Substitutions in a minibinder against a bacterial EthD domain-containing protein

The target is a bacterial EthD domain-containing protein with the sequence: MVKLIAFLKRKPDMTMEEFKQRWVYEHTKLSSQLPGLKGYRINIALPEQENDQPPIYDGTAELWWDSLEAMQASFASQIGKDAGADADLFADVRIHLYTEEYNIVPGPGEPPVITRS

The starting minibinder has the sequence: SEAVERAERVLATAERIARRLDPEEGERVLRRARRYALSMLKAAGSGNEDRVRIVDDSLRERADRVLAERRASQ

This is the structural model for those sequences.
């Protein structure tokens, strides 16, 4: 199994709220249909970062396929081409890292709520 | 014509997403895509504002048709 990590920066004229809406709730109506996809998560950067710096990226996507070949075939499909073209409408930077994932401690069933008062 | 083709592809991409959204969301997506396409046309067509305006008007009409069709199907 392989995992793609995509690092995104939003277009300069978007707020983070607009970017989140466009990516998480709109783009994924197409990208969730990528052929052979076994898992899919999106992470939006928190405003709080180390040393009070702005986030280097505005978010990441994590996508799983059975193999590198399956991933490449997925992106070469019509849905894959359309999803890539759509991402270019809201992302200024998209960097892909192909990874072999090692699960050291099982993750939670759902993402934790990161709100503490 | 290269810039026009790119601008048309930008709008075509946005149309595919807008058809999957409610009309209000789709309108925002299409309006933003037109703004991006217009920026591309202006950068490529330096000094030819009439050509840029003609193409942008065509893209606006396309976007308006998609929204009208989407609202009629609601």
């Amino acid at each position: 199994m392989v995992k793609l990590i995509a690092f995104l920066k939003r277009k300069p004229d978007m707020t983070m709220e607009e970017f989140k809406q466009r990516w998480v709730y709109e783009h994924t109506k197409l990208s969730s249909q990528l052929p052979g996809l076994k898992g899919y998560r999106i992470n939006i950067a928190l405003p709080e970062q180390e040393n009070d710096q702005p986030p280097i990226y505005d978010g990441t996507a994590e996508l799983w396929w059975d193999s590198l070949e399956a991933m490449q075939a997925s992106f070469a499909s019509q849905i894959g081409k359309d999803a890539g073209a759509d991402a270019d409408l809201f992302a200024d930077v998209r960097i892909h890292l192909y990874t072999e994932e090692y699960n050291i401690v099982p993750g939670p069933g759902e993402p934790p709520v990161i709100t503490r008062s | 014509s290269e810039a026009v083709e790119r601008a048309e592809r930008v709008l075509a991409t946005a149309e595919r997403i807008a058809r999957r959204l409610d009309p209000e969301e789709g309108e925002r997506v299409l309006r933003r895509a037109r703004r991006y396409a217009l920026s591309m046309l202006k950068a490529a067509g330096s000094g030819n504002e009439d050509r840029v305006r003609i193409v942008d008007d065509s893209l606006r009409e396309r976007a308006d048709r998609v929204l009208a069709e989407r609202r009629a199907s609601q």

All structures and binding effects described here are model predictions, and experiments might show something different.

In round 1, the L21Y variant is predicted to bind much better than the starting design. Leu21, in the loop between binder helices 1 and 2, rests against target Glu26 and Lys29. Tyrosine instead meets target Glu26, His27 and Asp86 and hydrogen-bonds to Asp86, so its longer reach and hydroxyl probably suit this polar site. The binder also shifts, bringing its Ile17 onto target Asp82 and Ala85. L21Y becomes the reference, the design against which new variants are built and compared.

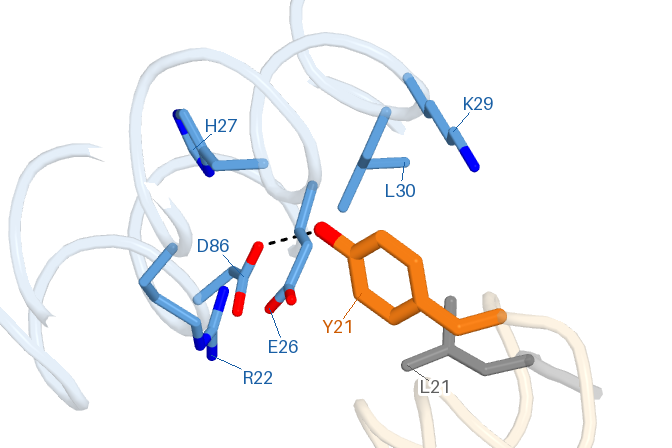
L21Y, with the old side chain in gray, the new one in orange, and target residues including Glu26, His27 and Asp86 in blue. Dashes in these pictures mark polar contacts in a single prediction; some don't hold up in repeat predictions, and the text doesn't count them.

Round 2 tests I17G/R28Y, and predicted affinity is severely compromised. In the reference, Ile17 of helix 1 lies across target Asp82, Ala85, Asp86 and Leu89, while Arg28 of helix 2 forms a salt bridge with target Glu26. Glycine removes the packing surface and tyrosine the charge. Either could matter, but the variant cannot be placed reliably on the target.

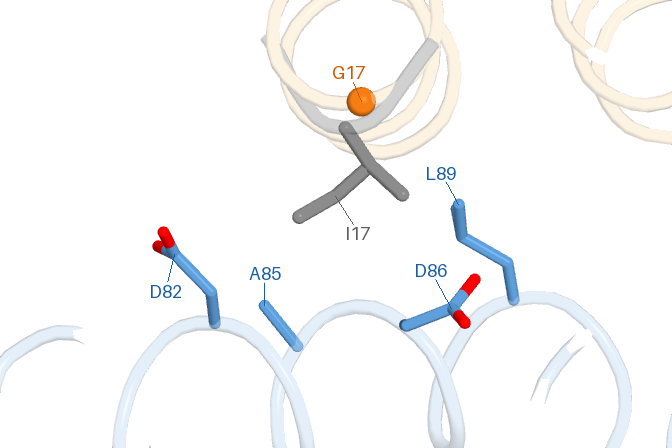
I17G overlaid on the earlier pose, with target Asp82, Ala85, Asp86 and Leu89.

In round 3, Y21L/I54R leaves the modelled binder far less adherent. The restored leucine returns to target Glu26 and Lys29, the hydrogen bond to target Asp86 disappears, and the pose shifts again. Binder position 54, in helix 3, makes no lasting contact as either residue. Given round 1, losing the tyrosine is the likely cause.

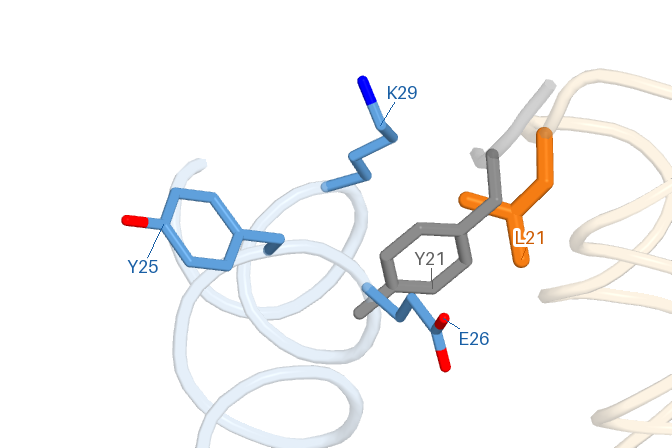
Y21L beside target Tyr25, Glu26 and Lys29.

R28K/R32G, in round 4, appears detrimental to predicted binding. Binder Lys28 preserves the salt bridge to target Glu26. Binder Arg32, also in helix 2, bridges to that glutamate too and lies against target Arg22, whereas glycine engages neither. Helix 1 also loses contact with target Leu89 at binder positions 13 and 14. Emptying position 32 is a plausible cause, though it is not tested alone.

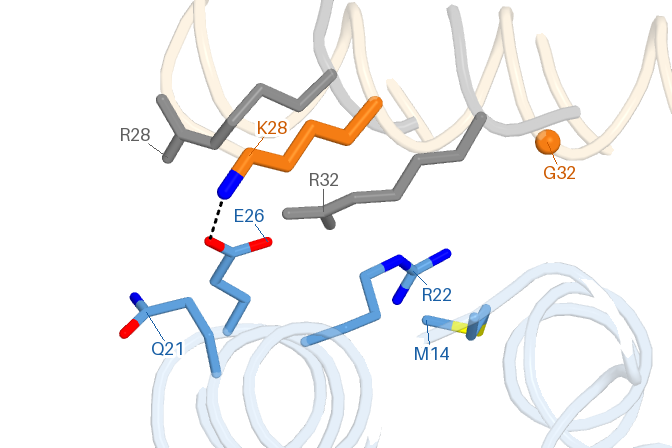
R32G and R28K with target Met14, Gln21, Arg22 and Glu26.

In round 5, Y36L loses to the reference on computed affinity. Tyr36 of binder helix 2 sits against Lys11 and Asp13 in a target loop, while leucine only grazes target Leu89. Binder Thr13 and Ala14 lose contacts as well. The shorter side chain apparently cannot replace the ring against this loop.

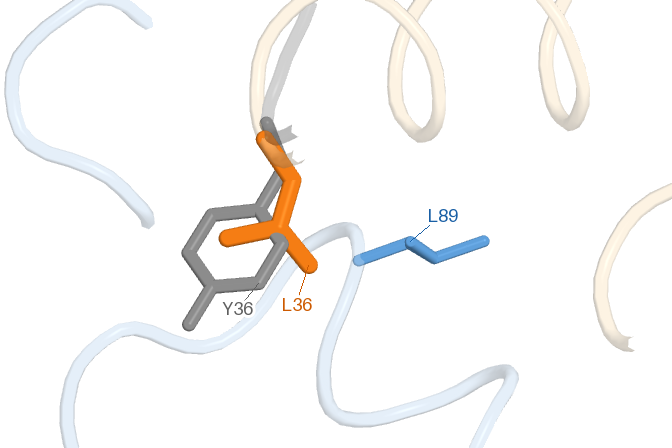
Y36L near target Leu89.

Round 6 introduces I17V/R20D/Y21I/Y36W, and modelled binding moves sharply downward, with no dependable pose. Arg20 of binder helix 1 touches target Leu30 and pairs with target Asp82, which an aspartate would be expected to repel. The other substitutions shorten binder Ile17, remove the Tyr21 hydrogen bond and enlarge the ring at position 36, so the causes cannot be separated.

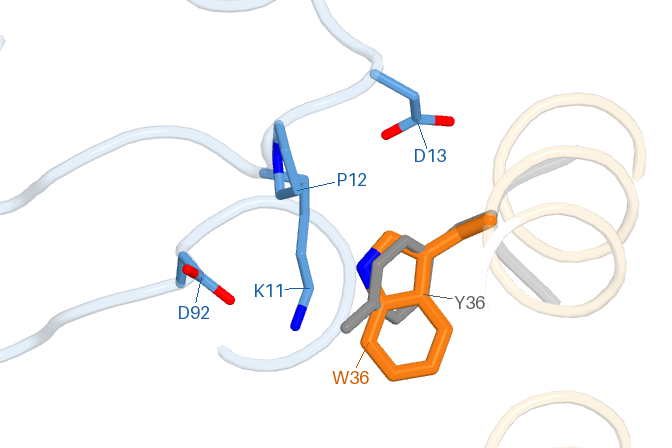
Y36W overlaid on the earlier pose, with target Lys11, Pro12, Asp13 and Asp92.

For A14L/R16A/E25L/R32H, in round 7, binding is predicted to deteriorate greatly. The reference has salt bridges from binder Arg16, Glu25 and Arg32 to target Asp82, Lys29 and Glu26, respectively. The variant gives up those charged side chains and adds bulk where binder Ala14 meets target Leu89. Lost pairing or crowding may explain why no clear binding arrangement emerges.

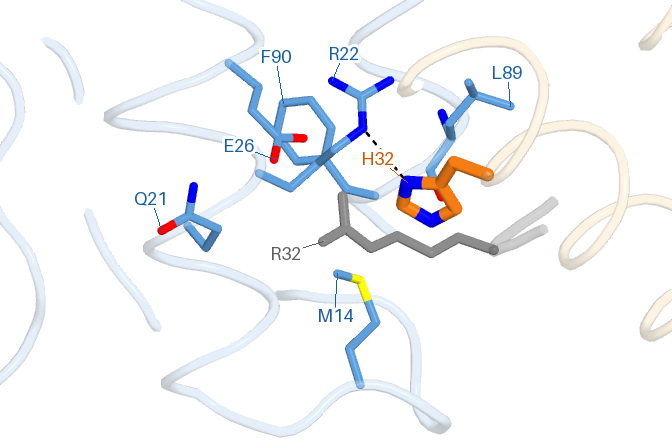
R32H among target residues including Met14, Arg22 and Glu26.

Round 8 tests E8L/Y21T/E27V/R60A, whose expected affinity is heavily compromised and whose pose is uncertain. Binder Glu8, Glu27 and Arg60 have no persistent target contact in the reference. Threonine is probably too short to reach target Asp86 as binder Tyr21 does, although the other substitutions might also unsettle the binder's helices.

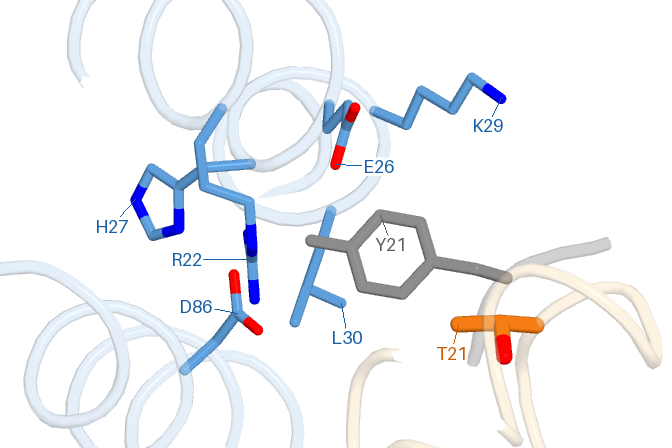
Y21T with target residues including Glu26, His27, Leu30 and Asp86.

In round 9, R16P/Y36F makes the predicted hold on the target much weaker. Proline abolishes the salt bridge from binder position 16 to target Asp82 and, lacking a backbone amide hydrogen, may distort helix 1. Binder Phe36 still touches target Lys11 but no longer Asp13. Both losses could contribute.

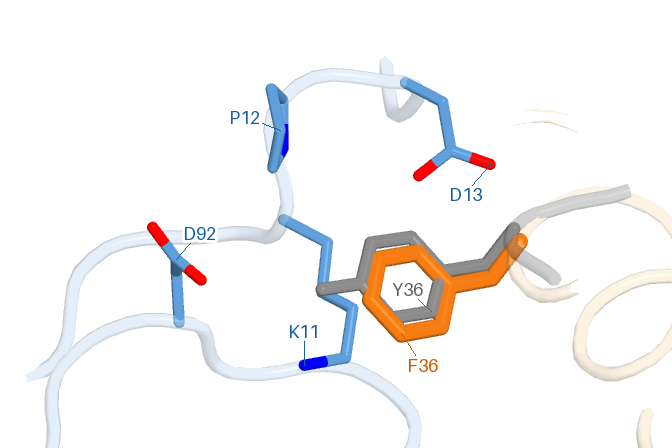
Y36F beside target Lys11, Pro12, Asp13 and Asp92.

A14M/V29W, in round 10, appears highly detrimental to computed binding. Binder Ala14 rests on target Leu89, and Val29 of binder helix 2 just brushes target Arg22 and Leu89. Much larger side chains may prevent the two surfaces from closing, but there is no trustworthy pose to confirm this.

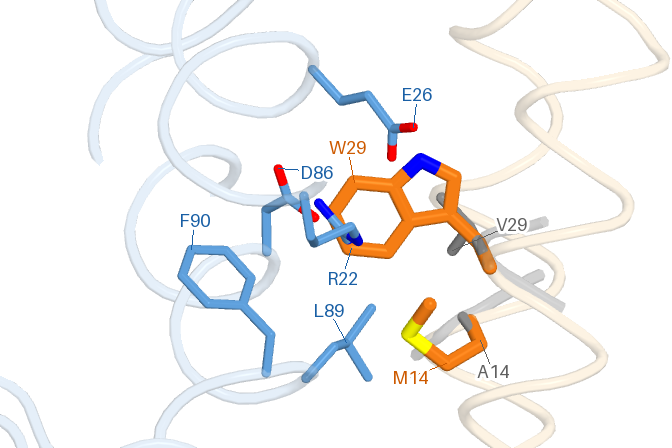
V29W and A14M overlaid on the earlier pose, with target residues including Arg22, Leu89 and Phe90.

In round 11, D50R falls far behind the reference on predicted affinity. Neither side chain at this position in binder helix 3 engages the target steadily. Elsewhere, binder Thr13 and Ile17 lose contact with target Leu89, and binder Arg32 picks up target Asp13 and Met14. The contacts do not explain how the substitution brings this about.

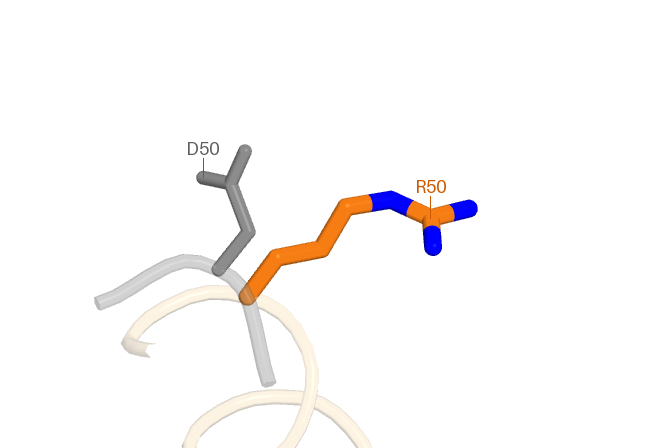
D50R, with no target residue near enough to be drawn.

After A14E/I17R/R28N/Y36H, in round 12, modelled binding drops steeply and the pose is unresolved. Binder Ala14 and Ile17 both touch the hydrophobic target Leu89, where burying charged groups is probably costly despite the nearby target aspartates. The variant also lacks the arginine that pairs with target Glu26 and the tyrosine that covers target Lys11.

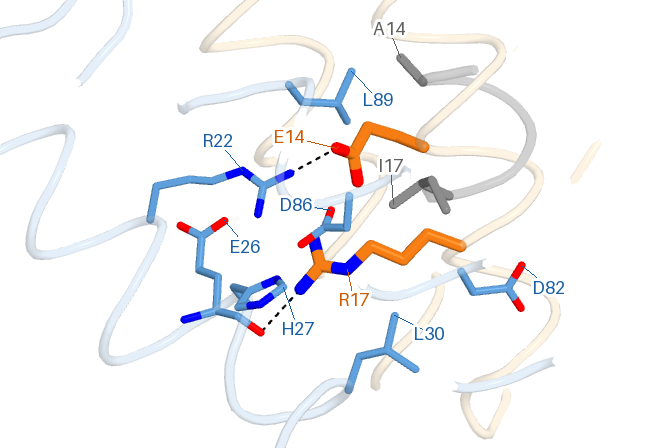
I17R and A14E with target residues including Asp82, Asp86 and Leu89.

In round 13, binding of R20K/R28K/R35K/Y36F is predicted to worsen greatly, again without a reliable pose. Arg35 of binder helix 2 bridges to target Asp13 and Glu18 and hydrogen-bonds to the Asp13 backbone. Every charge is conserved, so charge alone seems insufficient. Arginine's longer reach and branched head, or the hydroxyl of binder Tyr36, may be what is missing.

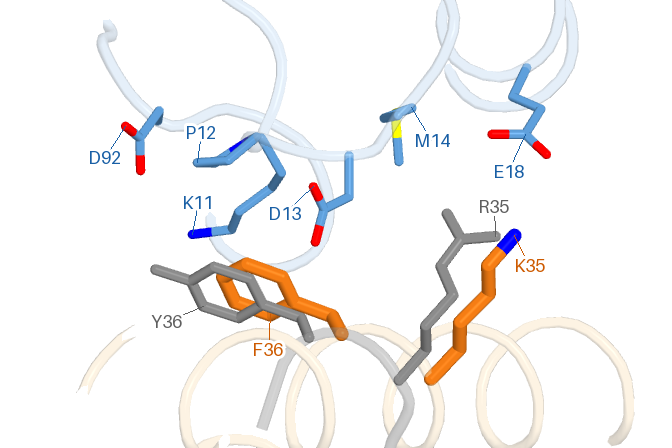
Y36F and R35K with target residues including Lys11, Asp13 and Glu18.

Round 14 tests R32Y/S73A, and predicted affinity is improved. Binder Arg32 pairs with target Glu26 but sits close to the like-charged target Arg22. Tyrosine gives up that salt bridge and lies against target Met14, Glu18 and Arg22, plausibly replacing repulsion with ring packing. Binder position 73 stays off the interface, which points toward R32Y without isolating it. Both substitutions enter the reference.

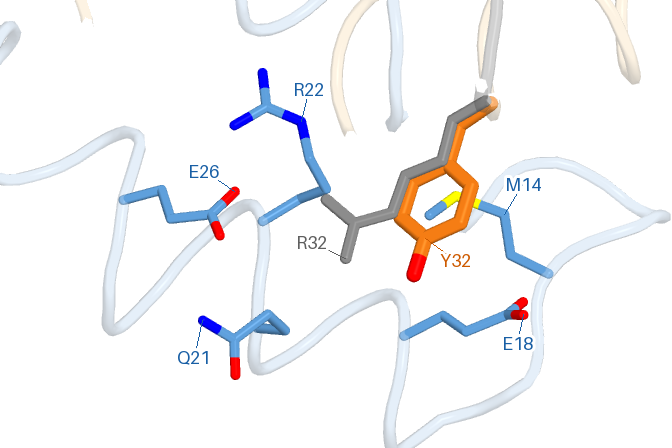
R32Y with target residues including Met14, Glu18 and Arg22.

In round 15, I17R/R20F/Y32F/R35M renders the binder far less adherent in the model, and its placement is uncertain. Replacing binder Arg20 and Arg35 removes the partners of target Asp82, Asp13 and Glu18. The variant also puts a charge where binder Ile17 packs and strips the hydroxyl from binder Tyr32. The share of each substitution is unknown.

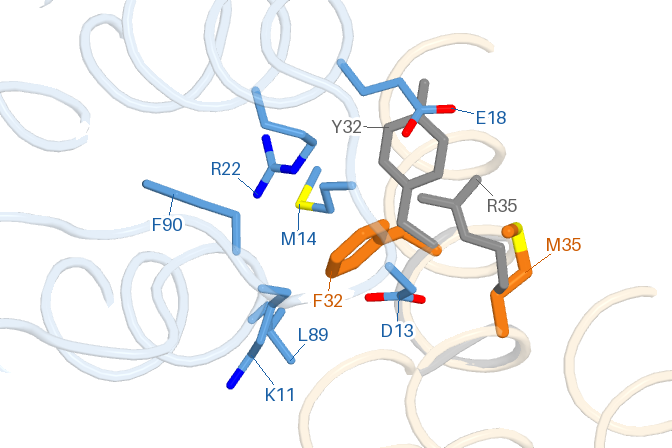
Y32F and R35M overlaid on the earlier pose, with target residues including Asp13, Met14, Glu18 and Arg22.

Round 16 introduces R20Y/E25V/G26A/S39R, and modelled binding moves upward. Binder Tyr20 keeps contact with target Leu30 and trades the salt bridge to target Asp82 for packing and a hydrogen bond. In binder helix 2, Val25 forgoes a salt bridge to target Lys29 but touches target Glu26 without a like charge, and Arg39 reaches target Pro12 where serine made no lasting contact. Binder Ala26 stays clear of the target but may steady the helix, and binder Tyr21 gains contact with target Leu30. Any of these could contribute, and all four substitutions are kept.

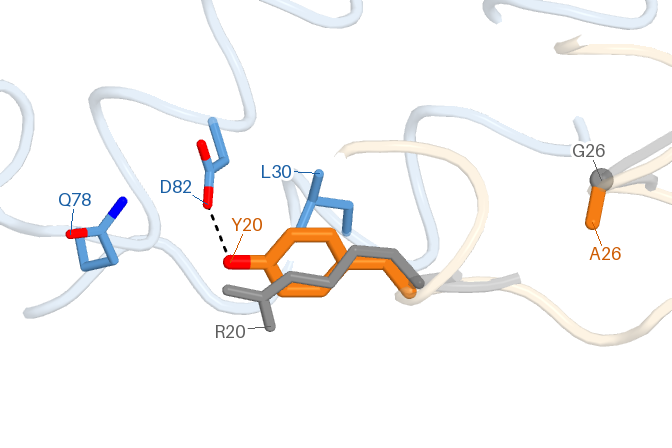
R20Y and G26A with target Leu30, Gln78 and Asp82.

The best design overall carries R20Y/L21Y/E25V/G26A/R32Y/S39R/S73A and is predicted to bind far better than the start, with a confidently modelled interface. Its sequence is: SEAVERAERVLATAERIARYYDPEVAERVLRYARRYALRMLKAAGSGNEDRVRIVDDSLRERADRVLAERRAAQ

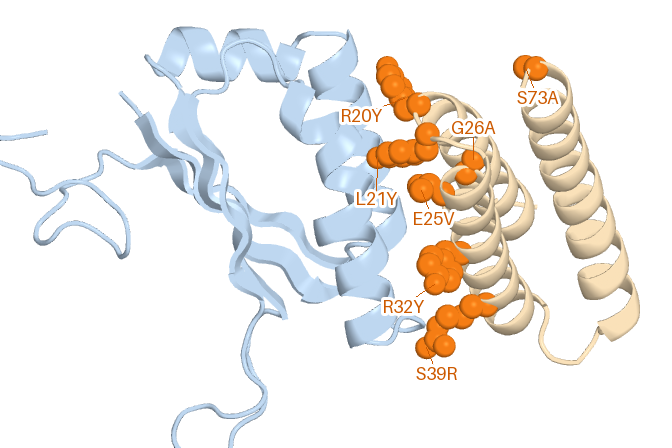
The final complex, with the target in pale blue, the binder in pale orange and side chains that differ from the start as orange spheres.

The predictions favor a binder that combines tyrosine packing with salt bridges to the target's acidic residues. Single substitutions support tyrosine over leucine at binder position 21, which hydrogen-bonds to target Asp86, and at position 36, against the target loop around Lys11. Combined substitutions support binder Tyr20 at target Leu30 and Asp82, binder Tyr32 at target Met14, Glu18 and Arg22, and an uncharged binder residue 25 beside target Glu26. They also favor keeping a small Ala14 and a hydrophobic Ile17 over target Leu89, and arginines at binder positions 16, 28 and 35, facing target Asp82, Glu26 and the Asp13 and Glu18 pair, respectively.

On the evidence of combined variants, the predictions disfavor bulk at binder positions 14 and 29, charge at 14 and 17, and glycine or proline in place of contacting helical residues. They also disfavor D50R, a reminder that a position outside the interface is not necessarily free to change.